CcdB, here from Alteromonadaceae, is a bacterial toxin of a family known for poisoning DNA gyrase. The site on it combined short helices, strands and connecting loops, and the binder was a nanobody. Every structure and binding effect below was computed, not measured.

Target sequence: MNQFDVYINPIAKGRVLYPYVCCLQSELLYGLSTRVVCFVTGDATVAFDKVSVPISINDTEFHLCMNVMATIESNRLSDLVCNVIDSRDGIVNAYDALLMGI

Starting nanobody: QVQLVETGGGLVQPGGSLRLSCTASGFTVNDDWMNWVRQAPGKGLEWLSRILPGSDSTKYADSVKGRFTISRDNAKNTLYLQMNSLQPDDTAVYFCARVNLRPIVSADELFSWGQGTQVTVSS

Computed backbone of the complex, before any changes:
Amino acid sequence: MNQFDVYINPIAKGRVLYPYVCCLQSELLYGLSTRVVCFVTGDATVAFDKVSVPISINDTEFHLCMNVMATIESNRLSDLVCNVIDSRDGIVNAYDALLMGI
Amino acid sequence: QVQLVETGGGLVQPGGSLRLSCTASGFTVNDDWMNWVRQAPGKGLEWLSRILPGSDSTKYADSVKGRFTISRDNAKNTLYLQMNSLQPDDTAVYFCARVNLRPIVSADELFSWGQGTQVTVSS
């Protein structure tokens, strides 16, 4: 389990709206039993430009929604799909826009 | 506490119409991402339609586009799905689904679902 790993959304009913989650939590904190994630949607119209990051999953465009965060027990994150470390700079910029307002 | 209650389901003949209602309490429907989803017997969940917070922007799945219309009444805090030209393949349990677009601390608080209302299309 690494930072920016993408999993199938473990919340079954939520998958129809947010098929994936992306782990944001620093690996320095992996002694904790939970992980901070953001939700990933295929609907670009609910992904706010300044706080969302376009990513590709299996050649299909999705959006990391940095304004849609949750804490999930780490043992619920088991269906690994990919890792989006290549989008790290965009993720950091979206996080800064969400919290700092720049 | 958040609650969603779907009503308006029932038995209808092919070609008929129904209007589903979803009455919300504990939150304002105009503030959140509101959706209709259905589950046909033995099938998975199928997304049908959504309406964006604070706007009249709507989107539909291809399977229902032109036949179904999503709307809301902010005074009644109620979401609607008008369903026209119903066919047997539209038989399903229909759910109103809410996404809370605020920062949250638990994934279980992100989504809210009603119990659903049964729609049966048969002659």

Numbering runs sequentially along each chain rather than by an antibody scheme. Each step mutated the incumbent, meaning the best binder so far, and was judged against it.

Step 1 changed Ser106 to Pro in CDR3, where the serine only grazed the target's Ala70 and Thr71. In this model, the mutation appeared to leave the nanobody no better or worse at binding, so the starting design stayed. Proline made no steady contact, and the binder lost Val105's backbone hydrogen bond to target Thr71 and Ala107's packing on target Ile11. A stiffer loop may have offset those losses.

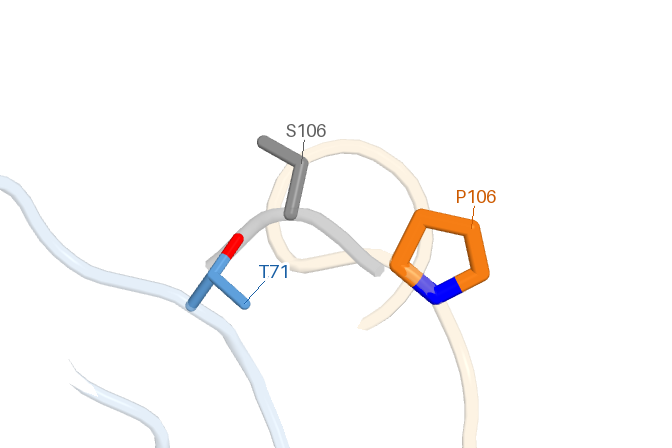
Ser106 to Pro beside target Thr71, with the old side chain in gray, the new one in orange and the target in blue. Only one of the repeated predictions is pictured each time, with dashes for its possible hydrogen bonds; the text goes by what most predictions agree on, which may be fewer bonds.

Step 2 combined Ser106 to Pro with Ala107 to Ile and Leu110 to Val. Ala107 had rested on the target's Ile11 and Ile72, and Leu110 on its Phe39 and Val68. For this binder, the trio greatly helped predicted binding and became the incumbent. Ile107 reached target Pro10, Ile11, Phe39, Ala70 and Ile72 and paired its backbone with Thr71, while Val110 kept the Phe39 contact. Filling that hydrophobic patch was a plausible source of the gain, although neither new mutation was tried alone.

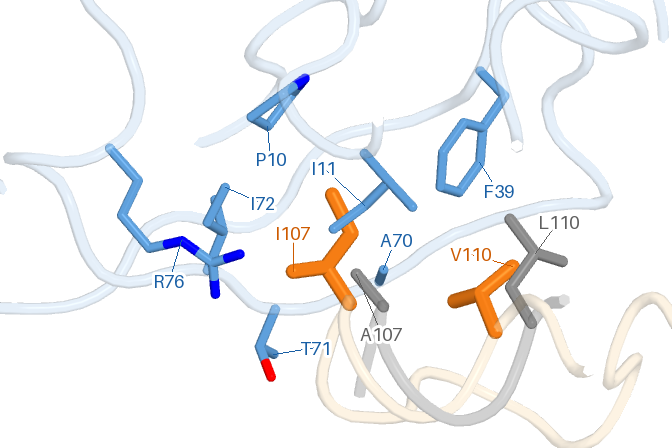
Ala107 to Ile and Leu110 to Val among target Pro10, Ile11, Phe39, Ala70, Thr71 and Ile72.

Step 3 changed Trp33 to Val, Asp108 to Glu and Val110 to Tyr. Trp33, in CDR1, had lain against target Tyr18 and Val46, Asp108 had formed a salt bridge with target Arg76, and Val110 had touched target Phe39. Modelled with CcdB, the variant was seemingly a much weaker binder and was dropped. It could not be placed reliably on the target, so no contacts were available to explain why.

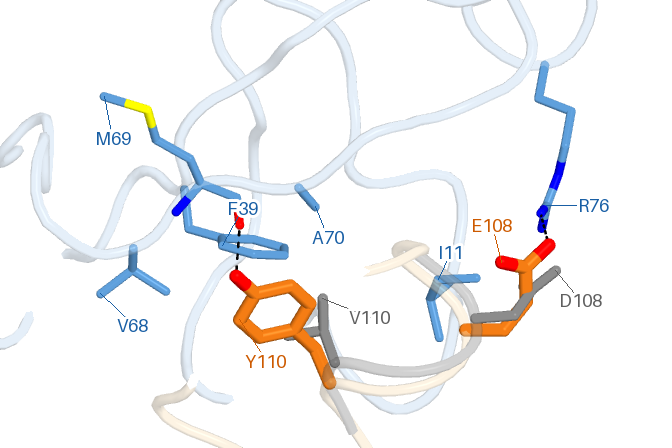
Val110 to Tyr and Asp108 to Glu with target Ile11, Phe39, Val68 and Arg76.

Step 4 changed Val110 to Ile, adding a carbon to the side chain on target Phe39. The variant's predicted engagement faded, and valine stayed. Isoleucine touched target Ala70 as well as Phe39, but the binder's Lys59 came off target Thr45. The extra bulk may have disturbed how the nanobody sat.

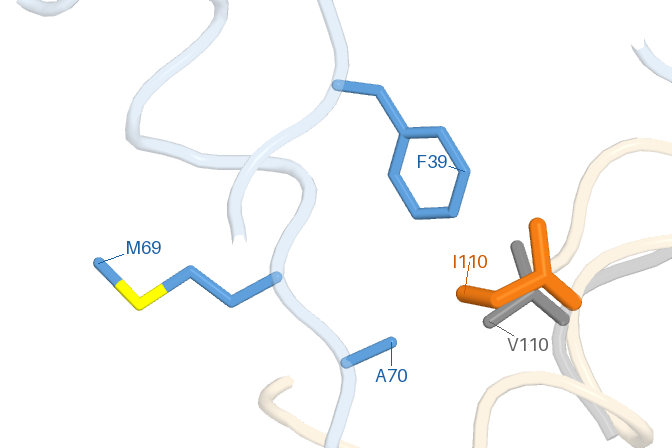
Val110 to Ile near target Phe39, Met69 and Ala70.

Step 5 changed Leu101 to Ile in CDR3, where leucine just brushed target Val68. The mutation was computed to be binding-neutral and was not kept. Isoleucine brushed target Asn67 instead, and such light contact probably left little to distinguish the isomers.

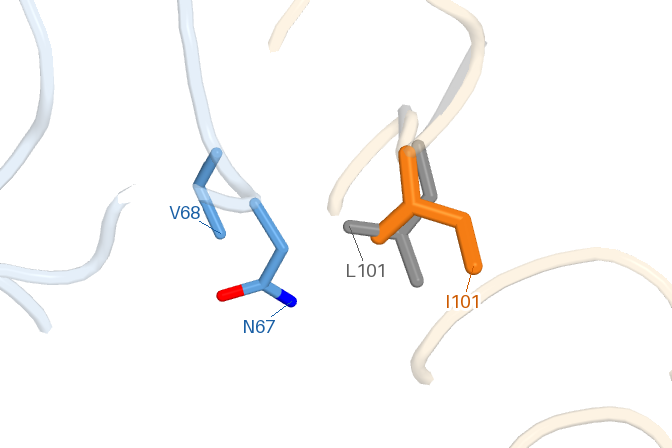
Leu101 to Ile beside target Asn67 and Val68.

Step 6 changed Ile107 to Trp, in the patch formed by target Pro10, Ile11, Phe39, Ala70 and Ile72. In the model, this appeared to leave the nanobody worse at binding, so isoleucine remained. Tryptophan kept the backbone pairing, hydrogen-bonded to target Glu73 and leaned on Arg76, but lost Pro10, Phe39 and Ala70. The binder's Asp108 also lost its salt bridge. The ring was probably too large to sit where isoleucine had.

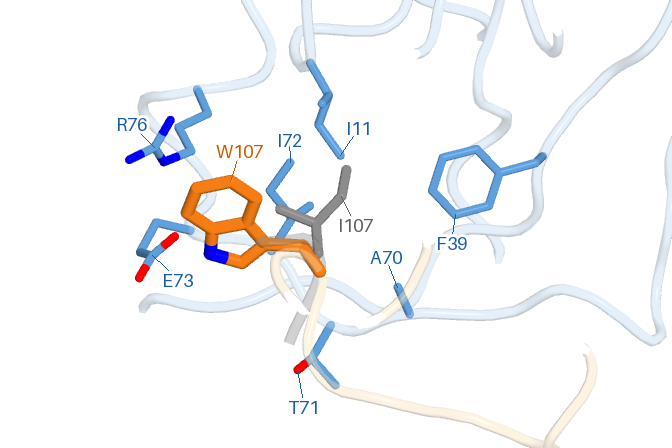
Ile107 to Trp with target Ile11, Phe39, Ile72, Glu73 and Arg76.

Step 7 changed Ile104 to Asn, replacing a CDR3 side chain that lay against target Met69 and Ala70. This hindered predicted binding and was discarded. Asparagine traded that packing for a hydrogen bond to target Thr71. An amide must shed water to make such a bond, so the trade likely returned less than it cost.

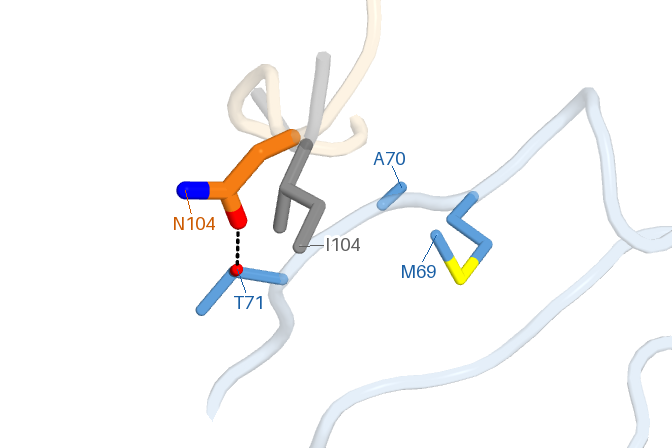
Ile104 to Asn beside target Met69, Ala70 and Thr71.

Step 8 changed Val99 to Ala at the start of CDR3, where valine met target Tyr18. The modelled variant was seemingly a weaker binder, and the incumbent held. Alanine merely skimmed target Leu17, and the binder's framework Trp47 lost its own contact with that leucine. The shorter side chain presumably left a gap.

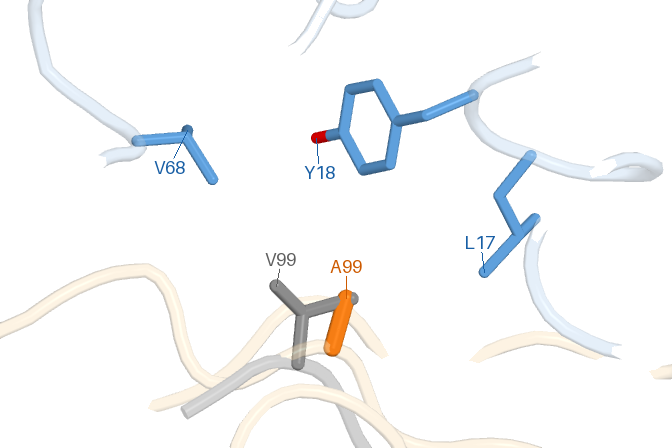
Val99 to Ala near target Leu17, Tyr18 and Val68.

Step 9 changed Phe111 to Tyr in CDR3, where the ring nestled among target Ile11, Gly14, Leu17, Tyr18 and Phe39. Predicted engagement fell sharply, so phenylalanine stayed. Tyrosine kept those neighbours and added a hydrogen bond to target Asn9, while the binder's Lys59 left target Thr45. Burying a hydroxyl in a greasy pocket may have been costly, though the contacts alone did not explain so large a drop.

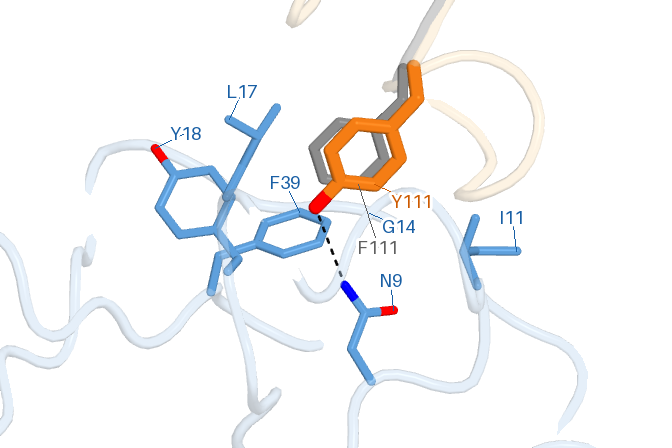
Phe111 to Tyr among target Asn9, Ile11, Gly14, Leu17, Tyr18 and Phe39.

Step 10 changed Trp33 to Leu, removing the CDR1 ring that lay on target Tyr18 and Val46. The mutation was a gain for predicted binding and was carried forward. Leucine only grazed target Tyr18, so added packing at this position was not the reason. Perhaps losing the bulky ring let the surrounding loops settle more comfortably.

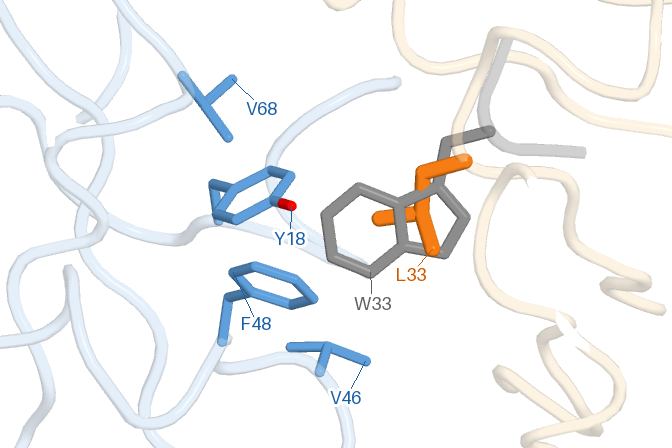
Trp33 to Leu with target Tyr18, Val46, Phe48 and Val68.

Step 11 changed Asn35 to Glu in CDR1, where asparagine sat against target Leu17. In this model, it appeared to leave the nanobody far worse at binding, and it was rejected. Glutamate still touched Leu17, but nearby contacts rearranged: the binder's Val37 left target Val16, its Trp47 moved from Leu17 to Val16, and its Arg50 lost a hydrogen bond to the target's Thr45 backbone. A charge buried beside a hydrophobic helix was the likely problem.

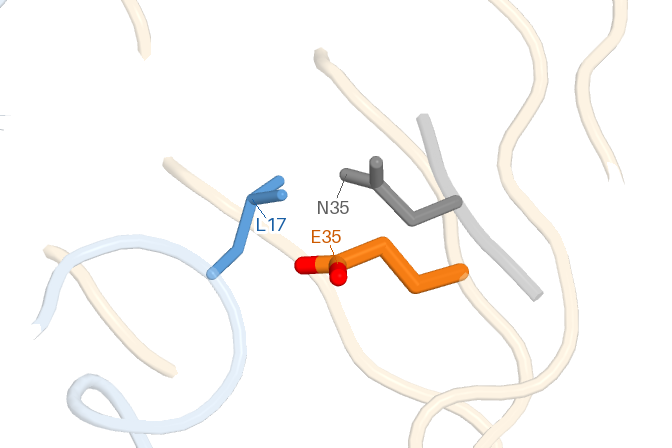
Asn35 to Glu beside target Leu17.

Step 12 changed Arg50 to Leu, Val99 to Phe and Val105 to Thr. Arg50, in CDR2, had bonded to the target's Thr45 backbone, Val99 had met target Tyr18, and Val105 had paired backbones with target Thr71. Together the mutations hindered predicted binding, and none was kept. Leu50 made only glancing contacts, Phe99 covered target Leu17 and Tyr18, and Thr105 added a backbone bond to target Met69. The binder's Asn35 and Trp47 came off Leu17, possibly displaced by the new ring, but the effects could not be separated.

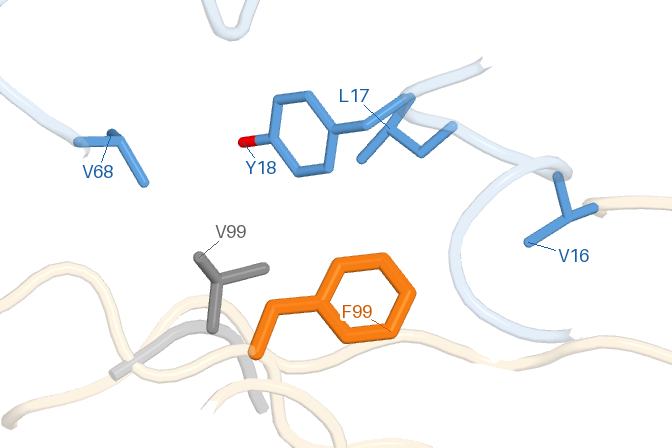
Val99 to Phe near target Val16, Leu17, Tyr18 and Val68.

Step 13 changed Leu101 to Gln, Ile107 to Ser and Asp108 to Gln. The old residues had engaged the target's Val68, its patch around Ile11 and Phe39, and its Arg76, respectively. Modelled in complex, this variant was seemingly a weaker binder and was set aside. The nanobody shifted, with neither Ser107 nor Gln108 holding a steady contact. Gln101 found the target's Val46 backbone, Phe48, Asn67 and Val68, and the binder's Arg50 bridged to target Asp43, but these apparently could not replace the lost CDR3 anchor.

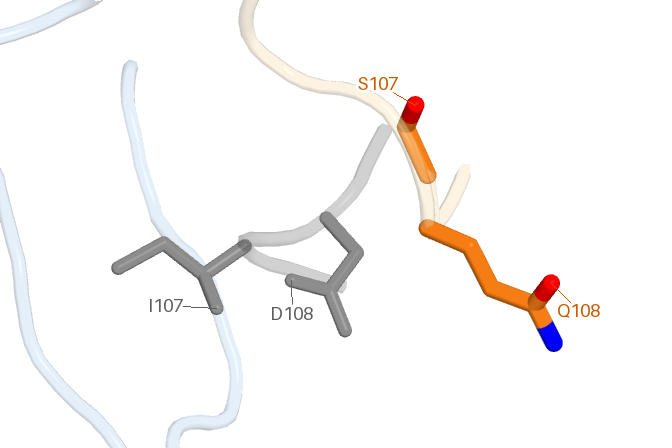
Ile107 to Ser and Asp108 to Gln, with the old binder laid onto the new pose and no target residue close enough to draw.

Step 14 changed Arg50 to Phe, Leu101 to Thr and Val105 to Lys, whose target partners had been the Thr45 backbone, Val68 and the Thr71 backbone. The variant's engagement was predicted to fade, and the incumbent stood. Phe50 lay on target Thr45 and Val46 without the hydrogen bond, Thr101 scarcely reached the target, and Lys105 kept its pairing while bonding to the target's Met69 backbone. The losses at binder positions 50 and 101 may have outweighed the additions.

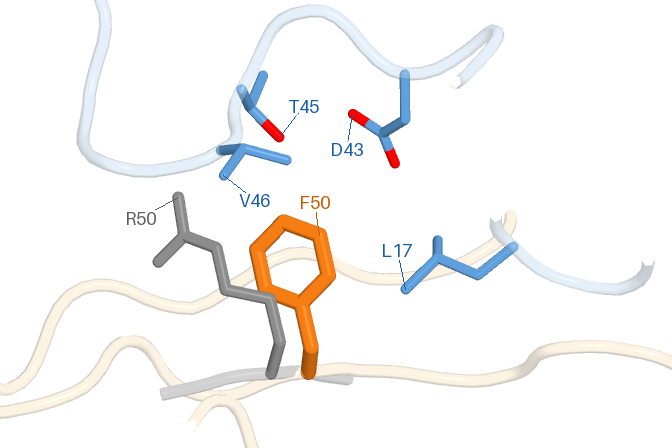
Arg50 to Phe with target Leu17, Asp43, Thr45 and Val46.

Step 15 changed Val99 to Leu, lengthening the side chain against target Tyr18. This was a large loss for computed binding, so valine remained. Leucine still touched Tyr18, while the binder's Arg50 lost its bond to target Thr45, which hardly explained the size of the effect. Since alanine and the phenylalanine combination had also fared poorly, valine's compact, branched shape probably mattered.

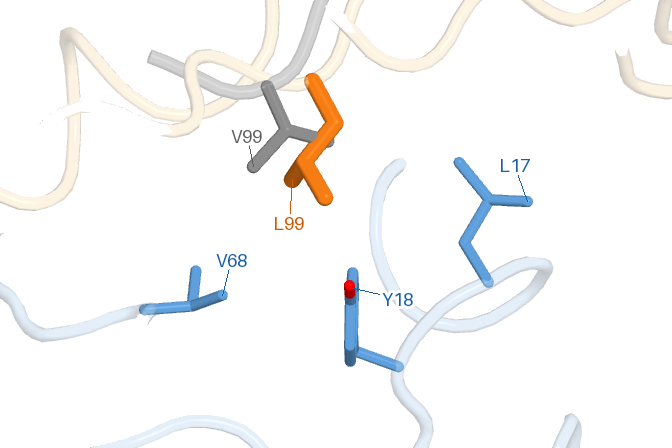
Val99 to Leu beside target Leu17, Tyr18 and Val68.

Step 16 changed Arg50 to Pro, Ile107 to Leu and Phe111 to Leu. Arg50 had held the target's Thr45 backbone, and the other two had packed around target Ile11 and Phe39. In the model, the set appeared to leave the nanobody far worse at binding, and it was dropped. No dependable bound arrangement emerged. Reshaping both hydrophobic anchors could have been responsible, as could backbone strain from proline.

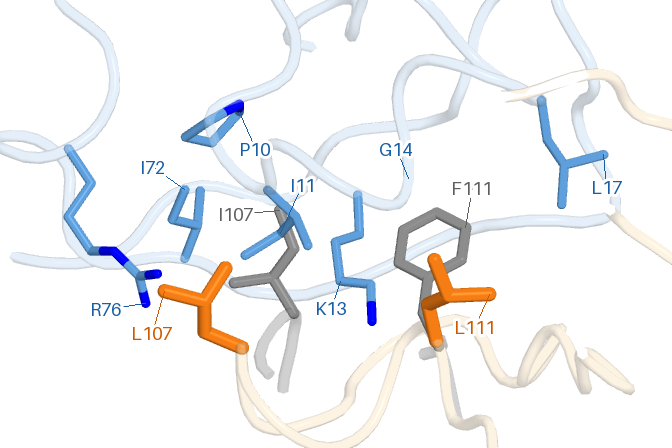
Ile107 to Leu and Phe111 to Leu, laid onto the earlier design's pose, with target Pro10, Ile11, Gly14, Leu17 and Ile72.

Step 17 changed Phe111 to Asp, replacing the ring among target Ile11, Gly14, Tyr18 and Phe39. For this binder, that severely hindered predicted binding, and phenylalanine stayed. Aspartate only skimmed target Ile11, Lys13 and Gly14, and the binder's Arg50 and Leu52 let go of target Thr45 and Phe48. A short, charged side chain likely left the hydrophobic pocket unfilled.

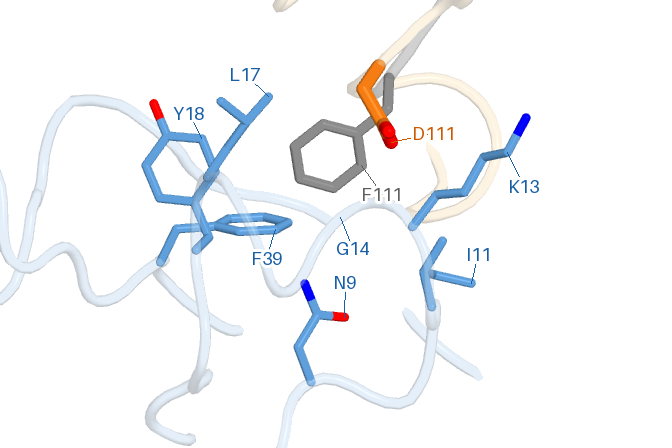
Phe111 to Asp among target Ile11, Lys13, Gly14, Tyr18 and Phe39.

Step 18 changed Val105 to Ile, at a CDR3 position paired through its backbone with target Thr71. The modelled variant was seemingly a stronger binder and became the incumbent. The pairing persisted, and the differences lay elsewhere: the binder's Leu33 gained target Ala47 and its Trp47 gained target Ala44 and Thr45, while its Arg50 and Lys59 lost their Thr45 contacts. Local contacts did not explain the gain, which may have come from a subtle reseating.

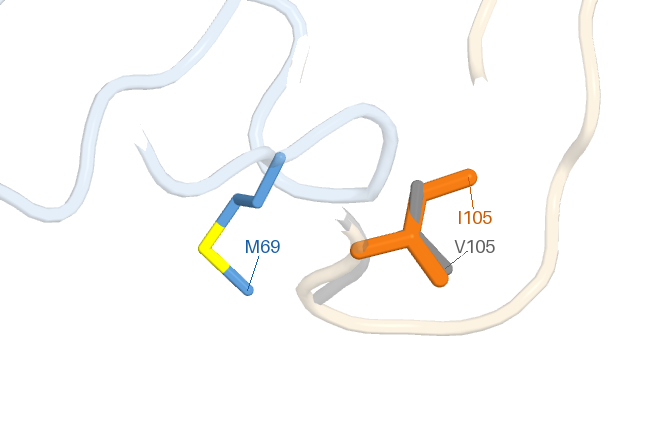
Val105 to Ile beside target Met69.

That design was the best overall, predicted to bind far better than the start. It carried Trp33 to Leu, Val105 to Ile, Ser106 to Pro, Ala107 to Ile and Leu110 to Val.

Final nanobody: QVQLVETGGGLVQPGGSLRLSCTASGFTVNDDLMNWVRQAPGKGLEWLSRILPGSDSTKYADSVKGRFTISRDNAKNTLYLQMNSLQPDDTAVYFCARVNLRPIIPIDEVFSWGQGTQVTVSS

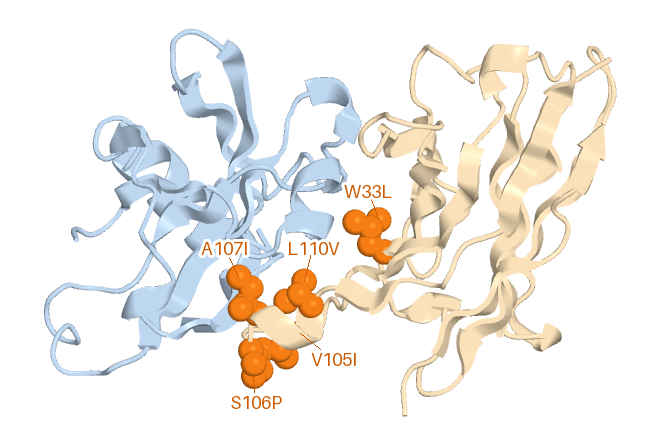
The whole final complex, with the target in pale blue, the binder in pale orange and side chains that differ from the start as orange spheres.

Against CcdB, the predictions favored a hydrophobic CDR3, with Ile107 and Phe111 anchored around target Ile11 and Phe39, Ile104 on target Met69, and compact valines at 99 and 110 against target Tyr18 and Phe39. The favored design also paired the backbones of Ile105 and Ile107 with target Thr71 and kept Asp108 bridged to target Arg76, although that bridge was never tested alone. Outside CDR3, the predictions preferred leucine to tryptophan at binder position 33 and neutral Asn35 beside target Leu17, with framework residues covering that helix. They disfavored negative charge at binder positions 35 and 111, polar replacements at 104 and 111, extra bulk at 107 and 110, and resizing Val99, even when a mutation brought a new hydrogen bond.